# A minibinder on the helices of a sigma factor domain protein

The surface this binder covers runs across several helices of its target, an RNA polymerase sigma factor 70 region 4 type 2 domain-containing protein from Planctomycetia. The 84-residue binder lays its strands over the target's N-terminal helices and extends a helix of its own toward residues later in the chain. All structures and binding outcomes here are computed, and none is measured.

Target sequence: MTPEMLANLISAHAAPLVLFARQWCALPDDVVQEAFVQLHLQQPPPDDPVAWLYRVVRNRAVSASRSDRRRRDRESRRAVDAGWFQPAPDGDRLDRIAAMDALQELPLPEREIIIAHLWGGLTFAQIGGLVDCSAATAFRRYQTALQQLRTRLGVSCPNSN

Starting binder: MIEIEFEDYNYTTYNTPSKLKKKKVKSDDYTITFYYFRAYKGDDGRPYFIFILQYEDKDGNTGTYTVTFRISDDDYEDLLKLLL

A model of the two together, with the target as the first chain:
Amino acid sequence: MTPEMLANLISAHAAPLVLFARQWCALPDDVVQEAFVQLHLQQPPPDDPVAWLYRVVRNRAVSASRSDRRRRDRESRRAVDAGWFQPAPDGDRLDRIAAMDALQELPLPEREIIIAHLWGGLTFAQIGGLVDCSAATAFRRYQTALQQLRTRLGVSCPNSN
Amino acid sequence: MIEIEFEDYNYTTYNTPSKLKKKKVKSDDYTITFYYFRAYKGDDGRPYFIFILQYEDKDGNTGTYTVTFRISDDDYEDLLKLLL
Repeated sequence: MTPEMLANLISAHAAPLVLFARQWCALPDDVVQEAFVQLHLQQPPPDDPVAWLYRVVRNRAVSASRSDRRRRDRESRRAVDAGWFQPAPDGDRLDRIAAMDALQELPLPEREIIIAHLWGGLTFAQIGGLVDCSAATAFRRYQTALQQLRTRLGVSCPNSN
Repeated sequence: MIEIEFEDYNYTTYNTPSKLKKKKVKSDDYTITFYYFRAYKGDDGRPYFIFILQYEDKDGNTGTYTVTFRISDDDYEDLLKLLL
């Protein structure tokens, strides 16, 4: 994989990968940087680099969370990072902050699916591969996660069951 | 400690030395040095994430790619549309 191809993948995907890794670990930067280093070393390059990156990042972030949890309790690193992941302060800022807060209260299995799809642009087939289920099951879990968010925000869905 | 200055941007580095991550990696065709850090952009005061790839090929040719990014606000707005 050429440096130009790596730079293009970083430009398109590094931001959502950092947000995704942060769901597990306090130092998502290390996890994401290492994932791109490992992608460069793959021979042959993976057929689906984006799906590959998400699997590597997920696995490393989960592994790192054990050490981060002990260190985070001592160092309070999540409080220092909060401003880096907040929405912009313009427009309907209060609604975006409320959505962000509701997303953070969502259980992690549901939260990762929403982030992977909306921020990461992953298809439900790719998400199924990431969380070890079918594309149809990934879509159903995504819809369930959206309903949980609506409930937390107090929003009535016109089509709710 | 390594400070990286960007000629086209007015950045204040957010990093202490322990937060600045440098990784040098050699593959068959390239040696790539990855830098990754966070900085506030002076013009808008907003936080950014920055990747720098410095490479050298087998013939000794060198180059640099700088990638600057943020978490997208548009995706939060897309979420709101789905919930309403």

Each round makes replacements in the best design so far, and they carry forward only if the variant takes its place.

## The strands and the helix

Round 1 combines I32H, R38W and Y76M. The binder's strand residue I32 rests on target P3 and H40, its R38 forms salt bridges with target D29 and D81, and its helix residue Y76 lies against target P87, R96, M100 and W119. Modeling suggests a large loss of affinity. No reliable bound arrangement emerges, so the damage cannot be traced to any one replacement.

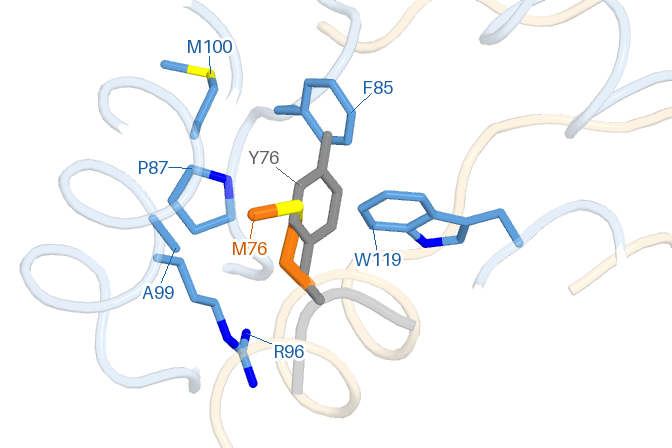
Y76M near target F85, R96, M100 and W119, with the old side chain gray, the new one orange and target residues blue. These views use one predicted model apiece and draw its polar contacts as dashes; a bond that most other predictions lack is treated as absent in the text.

Round 2 pairs K19R, at a loop position with no stable contact, with Y35F, at a strand position that grazes target Q33. Checked in silico, the pair looks like a downgrade. Neither position changes its contacts, although binder R38 loses its salt bridge to target D81. The local contacts do not explain the result.

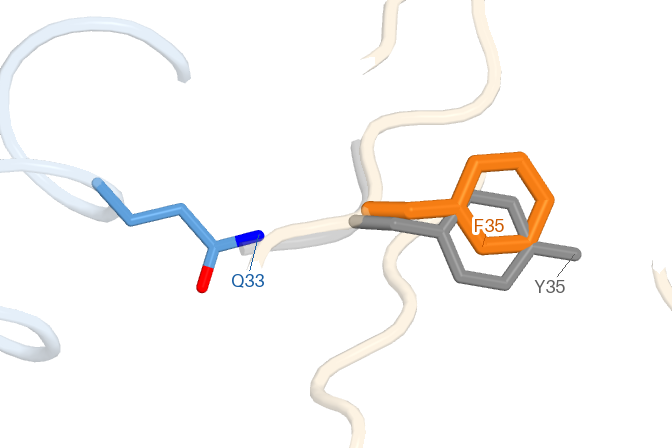
Y35F beside target Q33.

Round 3 makes K23I, Y30G and L83I. On the binder's strands, K23 pairs with target E34 and Y30 covers target P3, while L83 on the helix meets target L146, L149 and R150. The variant is predicted to bind more weakly than the best design so far. Binder I83 reaches target L153 and V155, but its backbone hydrogen bond to R150 is gone. Isoleucine 23 cannot form a salt bridge and glycine 30 leaves the proline, and any of these losses may contribute.

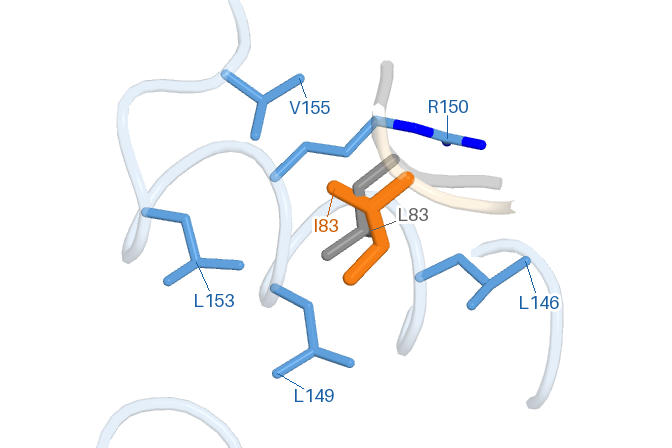
L83I among target L146, L149, R150, L153 and V155.

Round 4 brings S27I and R38L. The binder's loop residue S27 hydrogen-bonds to target H40, and its R38 pairs with target D29 and D81. In the model, affinity falls steeply, and the binder finds no convincing placement. Both new side chains are hydrocarbons, which plausibly leaves these polar target groups without partners.

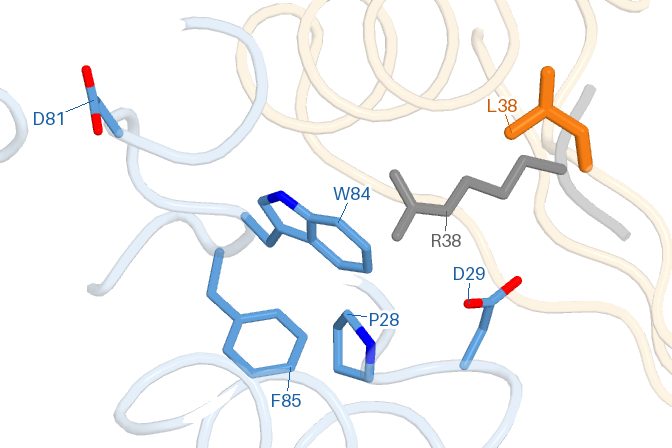
R38L near target D29, D81, W84 and F85.

## Aromatic side chains and the helix surface

Round 5 tests Y14L, F34M and A39V. Binder Y14, in a loop, leans on target W84, which binder A39 only brushes. The strand residue F34 sits against target L6, F36 and V37. Computationally, this looks like a step down. Binder M34 keeps F36 and V37 but loses L6 and a backbone hydrogen bond to target Q33, while the other two positions leave W84. A flexible methionine may fill the site less well than a ring.

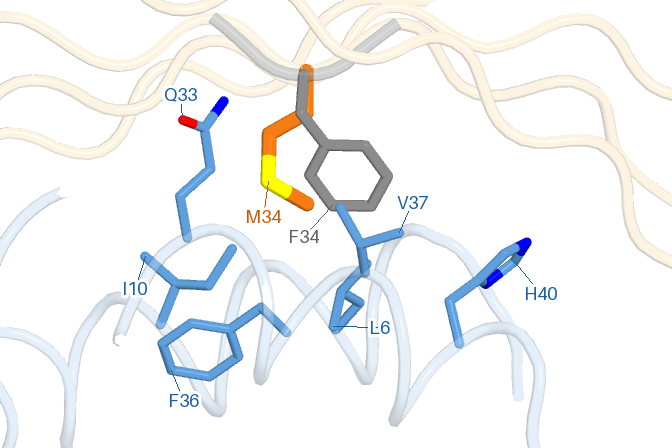
F34M among target L6, Q33, F36 and V37.

Round 6 joins Y35F with F49Y. Binder Y35 skims target Q33, while F49, on the third strand, nestles against target V18, W84 and F85. This variant is expected to be a much weaker binder. The new tyrosine gives up those contacts and merely grazes target D29. Its hydroxyl may be hard to accommodate among nonpolar neighbors, though Y35F could share the blame.

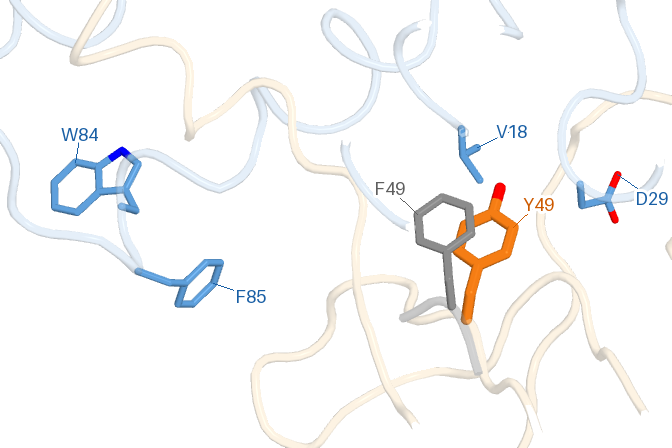
F49Y near target V18, D29, W84 and F85.

Round 7 couples Y35F, again at the edge of target Q33, with D75V, where the binder's helix touches target W119. Modeling suggests that the binder loses affinity. Binder V75 adds contacts with target L19 and F85, but the strands lose some with target Q33, V37 and H40. Valine seems to suit its surroundings, yet its effect cannot be separated from that of Y35F.

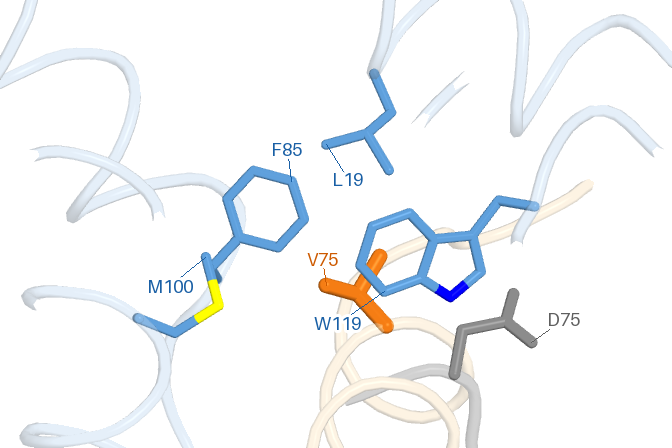
D75V near target L19, F85, M100 and W119, with the old binder laid onto the new pose.

Round 8 introduces F6R in a loop and D74L and D78K in the helix. None of the old residues holds a steady contact with the target. In silico, the set looks like an upgrade, and it becomes the best design so far. Binder L74 settles against target A15, P16, L19 and W119, and binder K78 hydrogen-bonds to the backbone of target L118. The new arginine stays off the interface. Covering a nonpolar patch and reaching a backbone carbonyl are both likely contributors, though neither is tested alone.

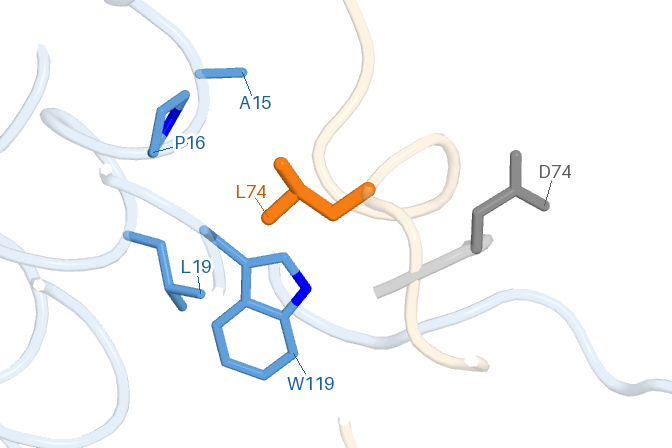
D74L against target A15, P16, L19 and W119, with the old binder laid onto the new pose.

Round 9 applies F49Y and L79V to this design. Binder F49 contacts target V18, D29, W84 and F85, and the helix residue L79 lies among target A99, L118, W119 and L149. The variant is predicted to bind far more weakly. Tyrosine 49 again fails to settle on the target. The shorter V79 touches target M100 and W119 but loses A99, L118 and L149, suggesting that leucine's reach is useful.

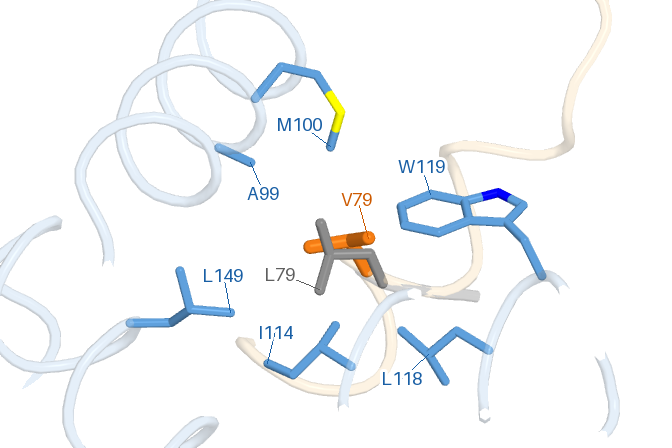
L79V among target A99, M100, L118, W119 and L149.

## Around the target's D29

Round 10 makes R38E and P47D. Binder R38 bridges to target D29 and D81, and the loop residue P47 rests on target W84. The calculations point to a large drop in affinity. Binder E38 now sits close to the like charge of target D29, and binder D47 brushes target D81. Repulsion from this acidic surface is a reasonable explanation.

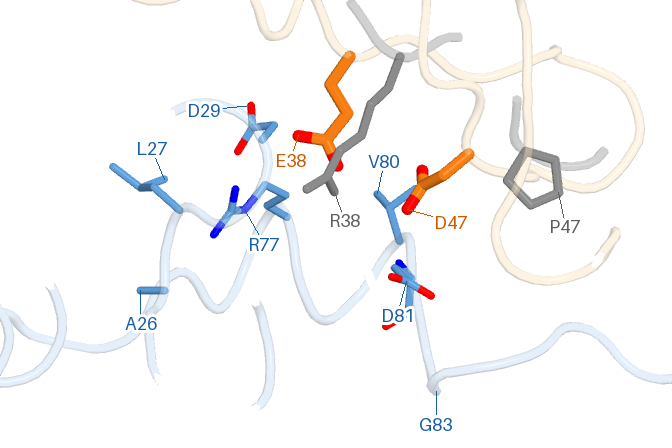
R38E and P47D near target D29, R77 and D81.

Round 11 combines F34K, F51E and E77N. Binder F34 covers target L6, Q33, F36 and V37, while its neighbor on the next strand, F51, covers target I10, A14, D29, V32 and Q33. The helix residue E77 pairs with target R93 and R96. Checked by computation, this looks like a severe downgrade, with no dependable binding geometry. Burying charges in place of two aromatic rings is probably costly, and the salt bridges are forfeited too.

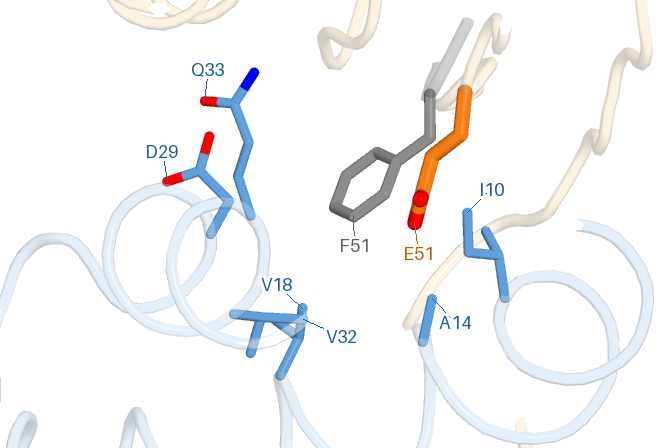
F51E among target I10, A14, V18, D29, V32 and Q33.

Round 12 pairs R38E, at the arginine bridging target D29 and D81, with S72A, at a helix residue touching target P87. The result is a weaker predicted binder than the best design so far. Binder A72 makes a backbone hydrogen bond to target R96, and binder E38 has no lasting contact. Since this glutamate does not crowd D29, lost attraction may matter even without repulsion.

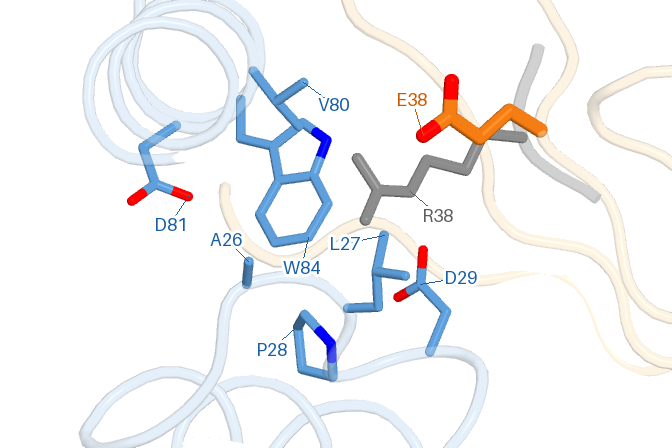
R38E near target D29, D81 and W84.

Round 13 tries P47L, F49V and F51L. Binder P47 touches target W84, and the two phenylalanines span the target surface around V18, D29 and V32. Modeling suggests that much affinity is lost. Binder L47 adds target G83, but V49 retains only target W84 and L51 only target I10. Nonpolar character alone appears insufficient where broad rings had been.

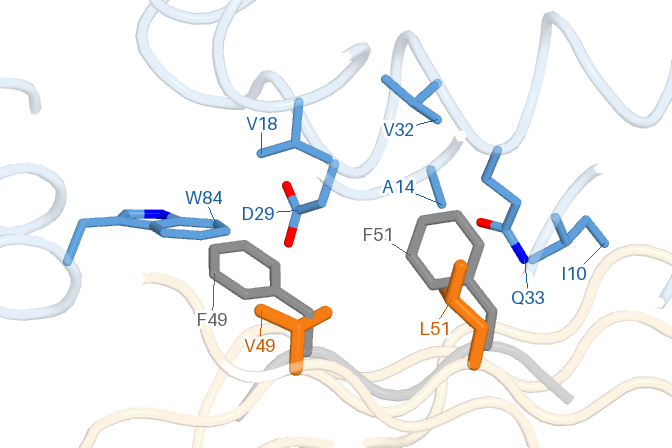
F51L and F49V near target I10, V18, V32 and W84.

## The strands near D30 and the helix near W119

Round 14 makes Y36T and D75V. The binder's strand residue Y36 lies on target D29, D30 and Q33 and hydrogen-bonds to D30, while its D75 makes a backbone hydrogen bond to target W119. In silico, the pair looks like an improvement, and it becomes the best design so far.

Binder T36 keeps only Q33, whereas V75 fits among target L19, A99, M100, L103 and W119. Binder R38 lets go of target D81, W84 and F85, so those contacts seem dispensable. Valine plausibly suits this hydrophobic pocket better than aspartate. Given round 7, however, any benefit may depend on T36, on the replacements from round 8, or on keeping Y35.

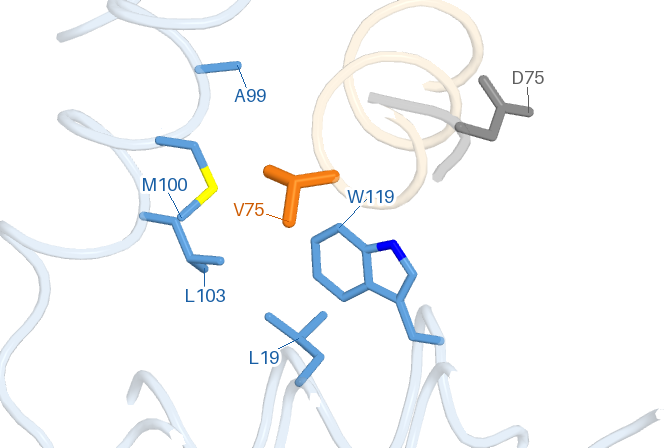
D75V among target L19, A99, M100, L103 and W119, with the old binder laid onto the new pose.

Round 15 brings K21R and Y30G to the strands. Binder K21 forms a salt bridge with target D30, and binder Y30 rests on target P3. This variant is expected to bind much more weakly, and it cannot be placed with confidence. Arginine preserves the charge, so suspicion falls on the glycine, which removes a ring and may loosen the strand.

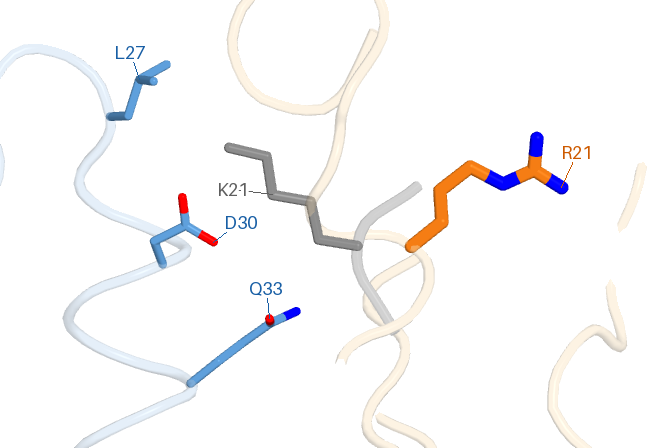
K21R near target L27, D30 and Q33.

Round 16 makes F49M and L53F on the third strand. Binder F49 contacts target V18 and D29, and binder L53 fits against target L6 and I10. The model indicates a sharp loss of affinity and yields no trustworthy complex. Losing a ring at one site and crowding the other are both possible causes.

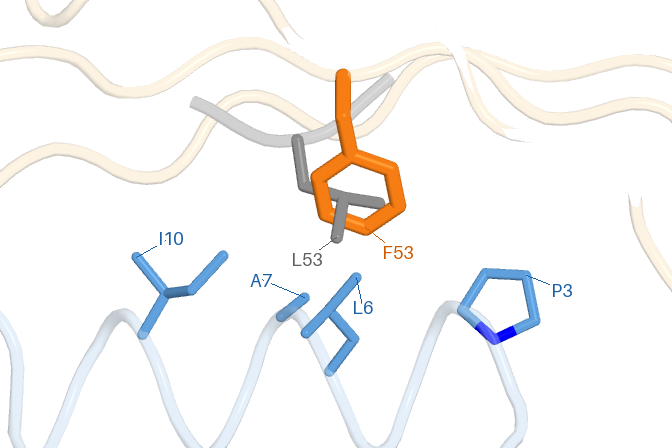
L53F near target P3, L6, A7 and I10.

## What the target asks of a binder

The best design overall comes from round 14 and carries F6R, Y36T, D74L, D75V and D78K. It is predicted to bind far better than the starting design, with a confidently modeled interface.

Final binder: MIEIEREDYNYTTYNTPSKLKKKKVKSDDYTITFYTFRAYKGDDGRPYFIFILQYEDKDGNTGTYTVTFRISDLVYEKLLKLLL

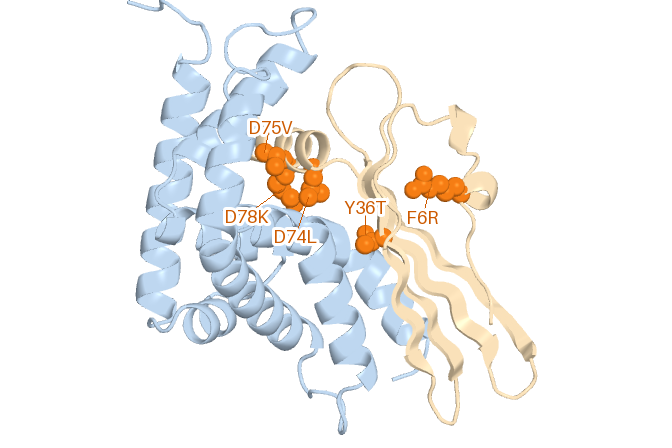
The final complex, with the target pale blue, the binder pale orange and the side chains that differ from the start as orange spheres.

On the binder's strands, the predictions favor phenylalanines at 34, 49 and 51 over the target's N-terminal helices, flanked by L53 and by Y30 and I32 at target P3. They favor positive side chains at 21, 23 and 38, facing target D30, E34 and D29 respectively. A small threonine serves at 36.

On the binder's helix, they favor aliphatic residues at 74, 75 and 79 around target W119, a lysine at 78 that reaches the backbone of target L118, and leucine at 83 against target R150 and L153.

They disfavor acids facing target D29, charged or smaller side chains in place of the three phenylalanines, tyrosine at 49 and glycine at 30. Because every round changes several residues, these preferences are inferred from combinations, and they are firmest where a pattern recurs, as at binder positions 38 and 49.